The target was a plasmid stabilization system protein from Flavobacterium.

Target sequence: MNYLIKIRKQALLNIEESAEWYKEKQQGLELKFLKDLNSAIDIISKDPEKFQVRYRDVRIKFLKKFDFGIHYIIDENSIHILAVFHTSRSPLK

Starting nanobody, numbered sequentially along the chain: DVQLVESGGGLVQPGGSLRLSCAASESIFGDYSMAWYRQGPGEQRELVAVIRSDGNTGYADSVKGRFTISRDNAKNMVYLLMSNLRPEDTAVYYCNRLLSRPWGQGTQVTVSS

Backbone model:
């Protein structure tokens, strides 16, 4: 199965903000964060139903090396990345 | 939908240089971070370089100092200038909006004597 991965505006903003924060902490750390995100997206794209629905129709894949969750939905042949939140943050409303 | 086409790959000797190009159909720049990835023989695809919408760049440790990512917003182009190439840089190189799927065809880079 080859799903389209569409990254919604909220998620784009989340990723940019987090990457900037990590870059300011240590040069190169933002790329490690982005690599962890990329690996998680690959896992989602291979088996998007593997992760349980957490609220409404939203599923969460947690990153391995960084304390973030990728909030996403499945819509036919597309996976929409809705948000990328730190694990202590509330779900989408 | 924006279409992205990679080009500029080829066969090159160790120590050589290549410039890869990524052409967008339109409307890609200003709003998106762009990235180059590569997948070597028997390897997983890895993020190699990123250029953010504000122009900030980031590189994997394996290519830092040898590769330069750049963009030309007026031409809807992203480039990867690769210098001092090594056999381990042999891979199919892919361009995409950061973290987006699916992948394009890619462009093959082969570093061999």
């Amino acid at each position: 199965m080859n799903y389209l991965i569409k990254i919604r505006k909220q998620a784009l903003l989340n990723i940019e903000e987090s990457a900037e924060w990590y870059k300011e902490k240590q040069q190169g750390l933002e790329l490690k964060f982005l690599k962890d995100l990329n690996s998680a997206i690959d896992i989602i794209s291979k088996d998007p139903e593997k992760f349980q629905v957490r609220y409404r129709d939203v599923r969460i894949k947690f990153l391995k090396k960084f304390d973030f969750g990728i909030h996403y939905i499945i819509d036919e042949n597309s996976i929409h990345i809705l948000a990328v939140f730190h694990t202590s943050r509330s779900p989408l409303k | 939908d924006v279409q992205l086409v990679e080009s500029g790959g080829g066969l090159v000797q160790p120590g050589g240089s290549l410039r890869l190009s990524c052409a967008a159909s339109e409307s890609i720049f200003g709003d998106y971070s762009m990235a180059w990835y590569r997948q070597g023989p028997g390897e997983q695809r890895e993020l190699v370089a990123v250029i953010r919408s504000d122009g900030n760049t980031g590189y994997a440790d394996s290519v830092k100092g040898r590769f330069t990512i750049s963009r030309d917003n007026a031409k809807n182009m992203v480039y990867l200038l690769m210098s001092n190439l090594r056999p381990e840089d042999t891979a199919v190189y892919y361009c995409n909006r950061l973290l987006s799927r699916p992948w394009g065809q890619g462009t093959q880079v082969t570093v061999s004597s």

All structures and outcomes described here came from computational prediction, and no affinity was measured.

## Candidate 1: R101Y

The binder's Arg101, in CDR3, paired its backbone with the target's Ile5, lay against Ile5 and Ile41, hydrogen-bonded to Asn38 and formed a salt bridge with Asp42. When R101Y was modelled, it came out behind the running best, the starting design. No reliable binding arrangement emerged. Tyrosine cannot supply a positive charge to the target's Asp42, which may explain the decline.

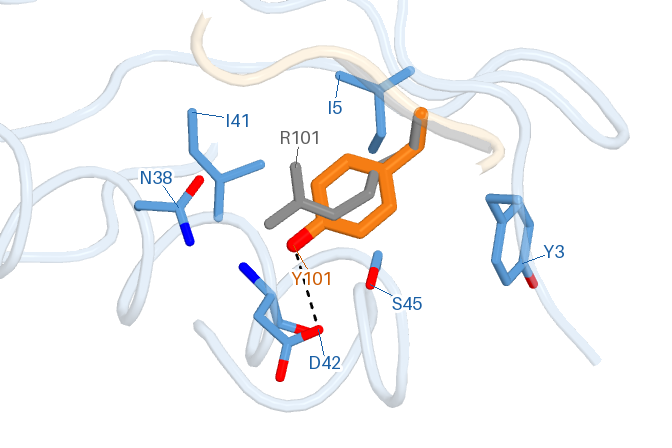
R101Y near the target's Ile5, Asn38, Ile41 and Asp42, with the old side chain gray, the new one orange and target residues blue. Here and below, any dashes link polar atoms that lie close in one sampled model; the text counts only contacts that most of the models share.

## Candidate 2: R52S

In CDR2, the binder's Arg52 formed a salt bridge with Glu20 on a target helix. The predicted result of R52S was a setback. Ser52 made no lasting contact, although the binder's Val50 now met the target's Leu34. Serine, short and neutral, probably left this acidic patch without a partner.

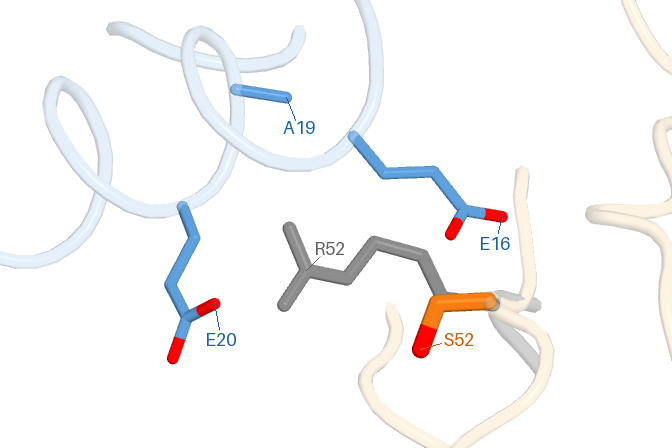
R52S beside the target's Glu16, Ala19 and Glu20.

## Candidate 3: Y32E+S33R

In the binder's CDR1, Tyr32 had no consistent contact, while Ser33 hydrogen-bonded to the target's Glu16. The Y32E+S33R variant was expected to bind more tightly than the running best, and it replaced the starting design.

Glu32 rested against the target's Leu12, and Arg33 reached Leu34 and formed salt bridges with Glu16 and Glu30. Elsewhere, the binder's Tyr37 gained a hydrogen bond to the target's Asn38 and Val50 met Leu34, while Thr57 lost its backbone bond to Lys23. Pairing arginine with acidic residues plausibly helped, but neither edit was tested alone.

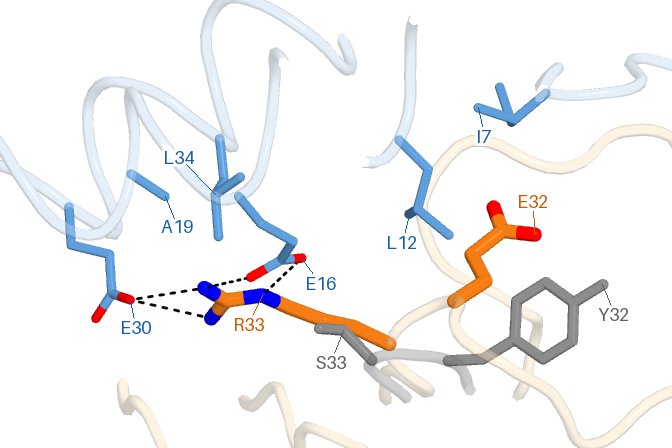
Y32E+S33R among the target's Leu12, Glu16, Glu30 and Leu34.

## Candidate 4: Y59K+R101H

The binder's Tyr59, in CDR2, only grazed the target's Leu31, whereas Arg101 engaged Ile5, Asn38, Ile41 and Asp42. With Y59K+R101H, the binder was predicted to underperform the running best by a wide margin. The complex was too uncertain to assign contacts. Histidine is shorter than arginine and mostly uncharged, so it probably served the target's Asp42 poorly, though Y59K may also have contributed.

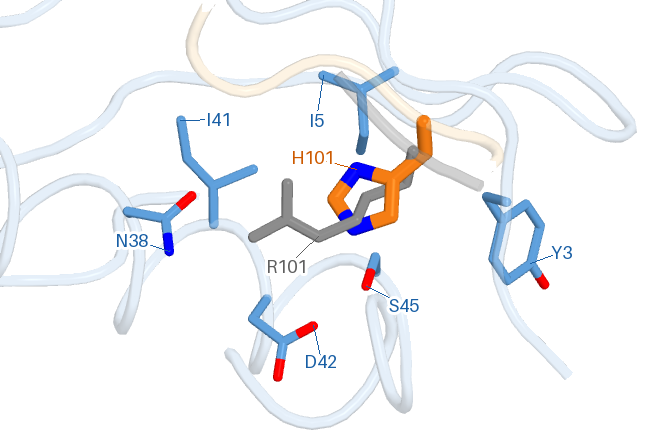
R101H near the target's Ile5, Asn38 and Asp42.

## Candidate 5: D31Y+R101L

The binder's Asp31, in CDR1, lay against the target's Leu12, and Arg101 still linked the strand at Ile5 to the helix at Asn38 and Asp42. In the predictions, D31Y+R101L fell far behind the running best. Again, no dependable placement was found. A leucine side chain offers neither charge nor hydrogen bonds, a likely cost here, but its effect could not be separated from that of D31Y.

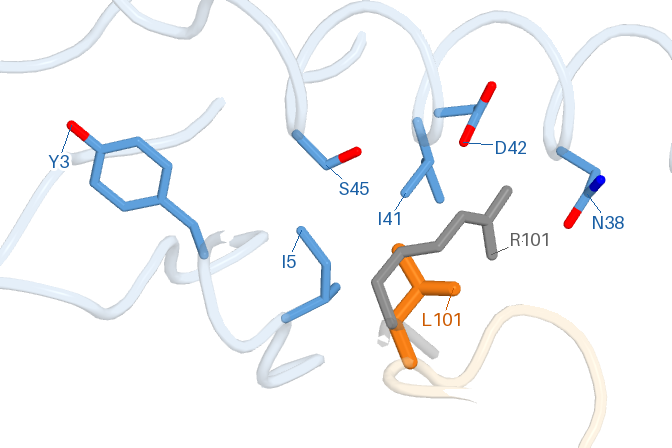
R101L near the target's Ile5, Asn38, Ile41 and Asp42.

## Candidate 6: R33S+S100E

The binder's Arg33 bridged the target's Glu16 and Glu30 and touched Leu34, while Ser100, in CDR3, only brushed Ile5. R33S+S100E amounted to a predicted improvement and became the running best, with Glu32 retained.

The restored Ser33 hydrogen-bonded to the target's Glu16. Glu100 lay along the target's strand from Ile5 to Ile7, forming a salt bridge with Lys6 and a hydrogen bond to the Ile7 backbone. The binder's Asp31 gained a salt bridge with the target's Lys9 and Thr57 regained Lys23, although Arg97 came near the like-charged Lys6, and Glu32 and Tyr37 lost their contacts. Glutamate's fit to the strand was a plausible source of the gain, and Arg33 was evidently dispensable in this combination.

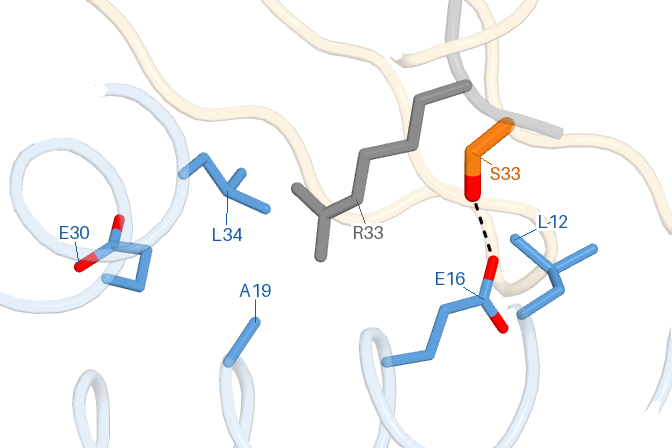
R33S near the target's Glu16, Glu30 and Leu34.

## Candidate 7: E100I

The binder's Glu100 ran along the target's Ile5, Lys6 and Ile7, making both charged and backbone contacts. One would have expected the E100I variant, on the modelling, to bind far more weakly than the running best. Ile100 touched only the target's Ile7. The binder's Asp31 lost its bridge to Lys9, and neither a new contact between its Leu98 and the target's Leu34 nor relief of the repulsion at Arg97 compensated. This single edit suggested that the strand rewarded polar pairing, despite its isoleucines.

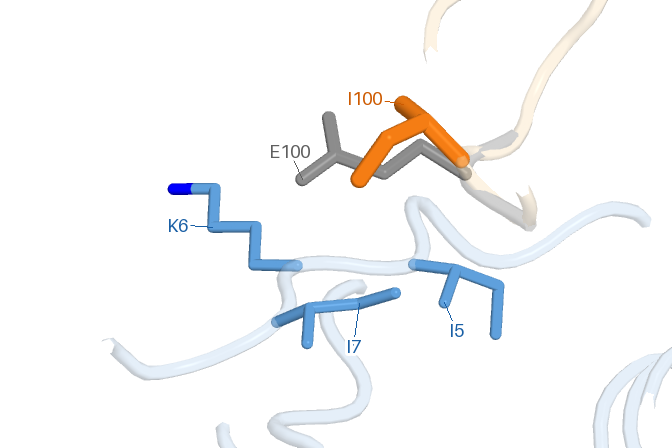
E100I beside the target's Ile5, Lys6 and Ile7.

## Candidate 8: N56Y+L99Q

The binder's Asn56, in CDR2, lightly touched the target's Lys23, while Leu99, in CDR3, nestled among Ile7, Leu37, Asn38 and Ile41. Assessed computationally, N56Y+L99Q greatly underperformed the running best.

Tyr56 leaned on the target's Lys23 and hydrogen-bonded to Glu30. Gln99 kept leucine's neighbours and added a bond to the backbone of the target's Leu34, but the binder's Asp31 and Thr57 lost their links to Lys9 and Lys23. Placing a polar amide in a largely hydrophobic pocket may have cost more than the new bonds returned, although either edit could have been responsible.

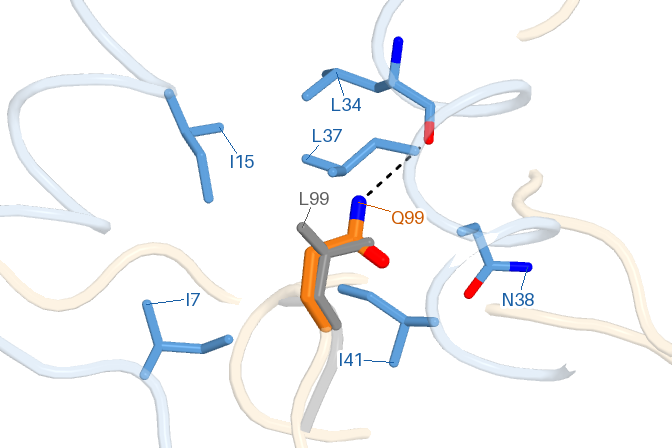
L99Q among the target's Ile7, Leu37, Asn38 and Ile41.

## Candidate 9: G58L+R101I

The binder's Gly58, in CDR2, skimmed the target's Glu30 and Leu31, and Arg101 held Ile5, Asn38 and Asp42. Once modelled, G58L+R101I came out far behind the running best. Leu58 pressed against the target's Glu30, while Ile101 kept the contacts with Ile5 but lost Asn38 and Asp42. The binder's Thr57 and Leu99 also let go of the target's Lys23 and Ile7, respectively. The missing polar contacts probably mattered, though leucine beside an acid may have added to the cost.

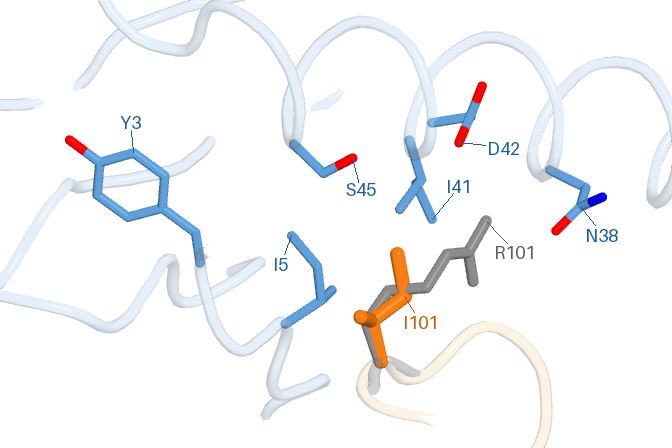
R101I near the target's Ile5, Asn38 and Asp42.

## Candidate 10: R52K

In the running best, the binder's Arg52 hydrogen-bonded to the backbone of the target's Glu16 and lay against Glu20. R52K was a neutral change in the predictions and was not carried forward. Lys52 touched the target's Glu16 and formed a salt bridge with Glu20. Together with R52S, this suggested that either long, positive side chain could serve these helix acids.

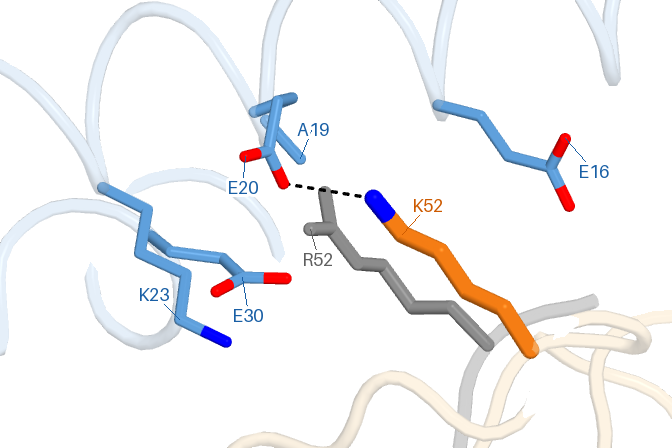
R52K beside the target's Glu16 and Glu20.

## Candidate 11: L98N+R101K

The binder's Leu98, in CDR3, made marginal contact with the target's Ile7, Ile15 and Leu34, while Arg101 engaged Ile5, Asn38 and Asp42. The L98N+R101K variant was expected to bind much more weakly than the running best.

Asn98 met the target's Leu12. Lys101 preserved the Ile5 pairing and Asp42 salt bridge and reached Ser45, but lacked the hydrogen bond to Asn38. The binder's Leu47 and Leu99 lost contact with the target's Lys35 and Ile7, respectively, and its Asp54 approached the like-charged Glu16. Arginine's branched tip may have mattered beyond its charge, but the loss of hydrophobic Leu98 was an equally possible cause.

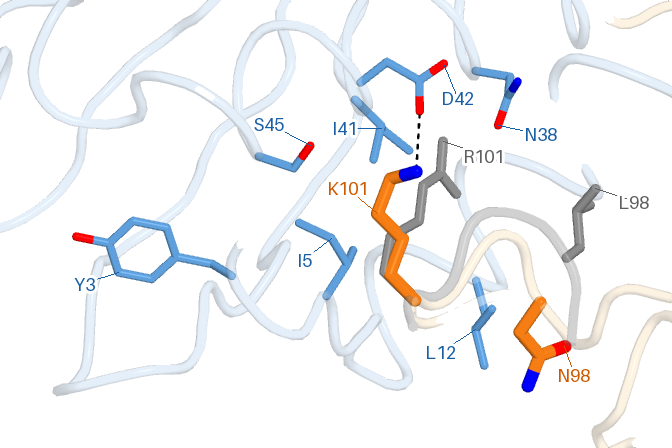
L98N+R101K with the target's Ile5, Leu12, Asn38, Asp42 and Ser45.

## Candidate 12: L98F+L99M

The binder's Leu98 sat at the edge of the target's Ile7, Ile15 and Leu34, and Leu99 lay among Ile7, Leu37, Asn38 and Ile41. With L98F+L99M, predicted performance dropped far below that of the running best. Phe98 contacted the target's Ile15, Leu34, Leu37 and Asn38, and Met99 touched Ile7, Ile15, Leu37 and Ile41. The binder's Tyr37 also recovered its hold on the target's Asn38. These apparently favorable contacts did not explain the result.

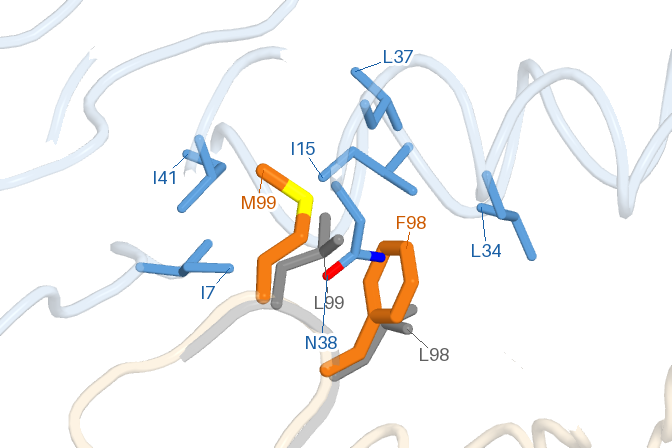
L98F+L99M among the target's Ile7, Ile15, Leu34, Leu37 and Ile41.

## Candidate 13: L99F+R101F

The binder's Leu99 occupied the pocket between the target's Ile7, Leu37 and Ile41, next to where Arg101 joined Ile5, Asn38 and Asp42. The modelled L99F+R101F variant finished far behind the running best. It yielded no trustworthy complex. The rings may have crowded the site, and Phe101 could not form a salt bridge, but the two effects were inseparable.

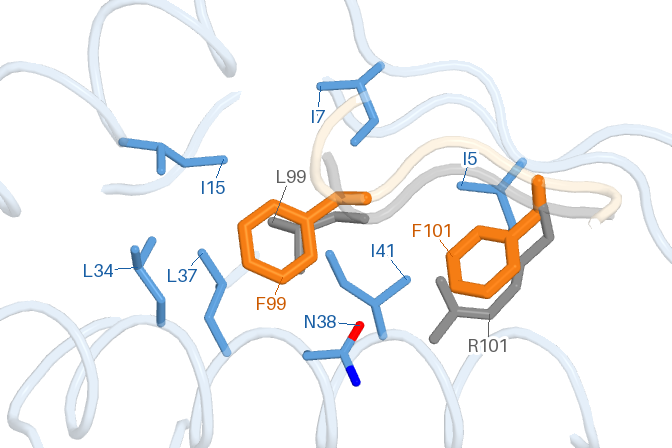
L99F+R101F near the target's Ile5, Ile7, Leu37, Asn38 and Ile41.

## Candidate 14: R101Y

This edit was repeated in the design carrying Glu32 and Glu100, where the binder's Arg101 contacted the target's Ile5, Asn38 and Asp42. The prediction for R101Y was a large setback. Tyr101 kept the backbone pairing and rested against the target's Ile5 and Ile41, but the bonds to Asn38 and Asp42 disappeared, as did the bridge from the binder's Asp31 to Lys9. With no accompanying edit, this was the clearest indication that hydrophobic contact could not replace arginine's polar interactions.

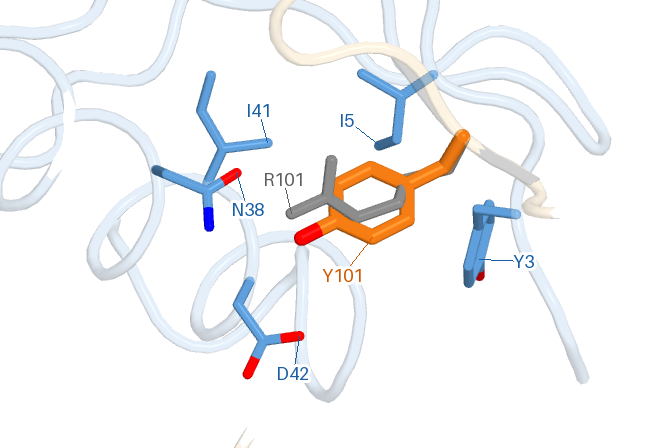
R101Y beside the target's Ile5, Asn38, Ile41 and Asp42.

## Candidate 15: S53R+Y59R

In the binder's CDR2, Ser53 had no persistent partner and Tyr59 grazed the target's Leu31. The S53R+Y59R variant was expected to bind about as tightly as the running best, which was retained. Arg53 touched the target's Glu16 without forming a salt bridge, and Arg59 remained marginal. The binder's Leu98 gained contact with the target's Leu34, while Asp31 lost Lys9. Added positive charge seemed to achieve little without specific pairing.

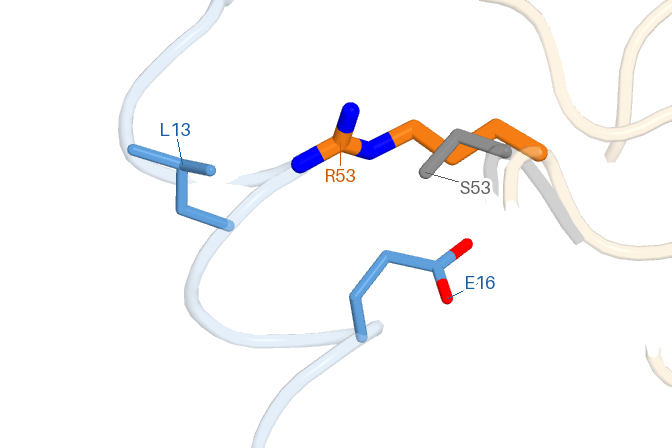
S53R near the target's Leu13 and Glu16.

## Candidate 16: G58S

The binder's Gly58 made only glancing contact with the target's Glu30 and Leu31. On computational assessment, G58S outperformed the running best and took its place. Ser58 sat against the target's Glu30 and hydrogen-bonded to it, and the binder's Asn56 gained a hydrogen bond to Lys23. A small hydroxyl probably supplied a partner for the acid without crowding the neighbouring contacts.

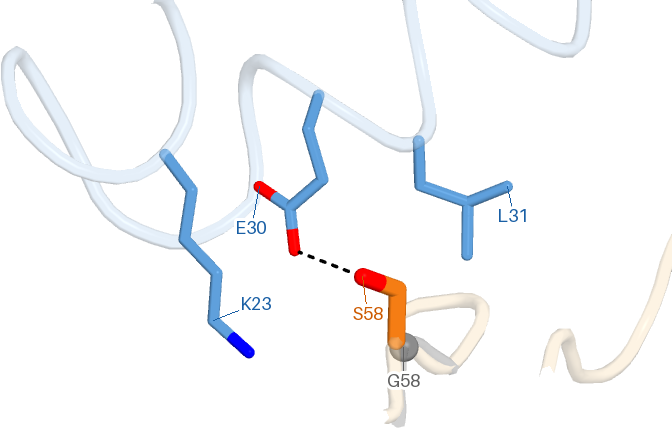
G58S beside the target's Lys23, Glu30 and Leu31.

## Candidate 17: S58D+R97P

The binder's Ser58 hydrogen-bonded to the target's Glu30, while Arg97, in CDR3, lay near the like-charged Lys6. In the modelling, S58D+R97P came out behind the running best.

Asp58 formed a salt bridge with the target's Lys23 but sat against the negative Glu30, and Pro97 had no stable contact. The binder's Arg52 and Asn56 lost their hydrogen bonds to the target's Glu16 and Lys23, respectively. Repulsion between the acids, or a loop distorted by proline, could have outweighed the new bridge.

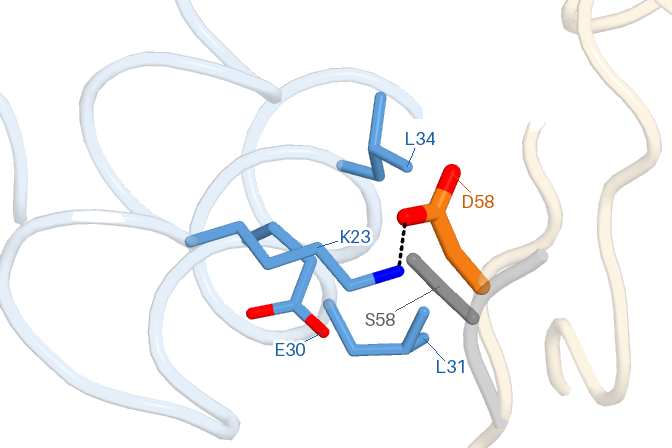
S58D near the target's Lys23 and Glu30.

## What the predictions favored

The best design overall was candidate 16, which differed from the start by Y32E+G58S+S100E. It was predicted to be far better than the starting nanobody, with a confidently modelled interface.

Final sequence: DVQLVESGGGLVQPGGSLRLSCAASESIFGDESMAWYRQGPGEQRELVAVIRSDGNTSYADSVKGRFTISRDNAKNMVYLLMSNLRPEDTAVYYCNRLLERPWGQGTQVTVSS

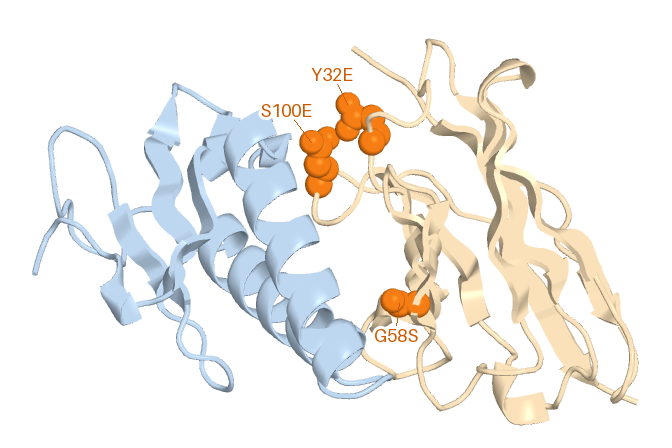
The whole final complex, with the target pale blue, the binder pale orange and the side chains that differ from the start as orange spheres.

The predictions favored a CDR3 that joined the target's strand to the neighbouring helix. Arginine at binder position 101 paired with the Ile5 backbone while reaching Asn38 and Asp42, and every candidate replacing it fared worse, although only tyrosine was tested alone. Glutamate at 100 lay along the target's Lys6 and bonded to the Ile7 backbone, though its salt bridge was absent from the final model. Leucine at 99 suited the pocket around the target's Ile7 and Leu37. Every edit at 98 or 99 was part of a losing pair, which argued tentatively for keeping both leucines.

In CDR2, the predictions favored arginine or lysine at 52, facing the target's Glu16 and Glu20, and serine at 58, facing Glu30. The binder's Ser33 and Ser53 also hydrogen-bonded to the target's Glu16, and Asn56 and Thr57 to Lys23. The binder's Leu47 and Val50 covered the target's Leu34, with Glu46 bridging to Lys35, but these positions were never varied. The binder's Glu32 ended without a steady contact, so its contribution remained unresolved.

The changes to avoid, on these predictions, were hydrophobic replacements at binder positions 100 and 101, a short neutral residue at 52 and, less certainly, an acid beside the target's Glu30. Additional contacts were no guarantee of a better prediction, and the preferred side chains were those that matched their target neighbours in reach, charge and hydrogen bonding.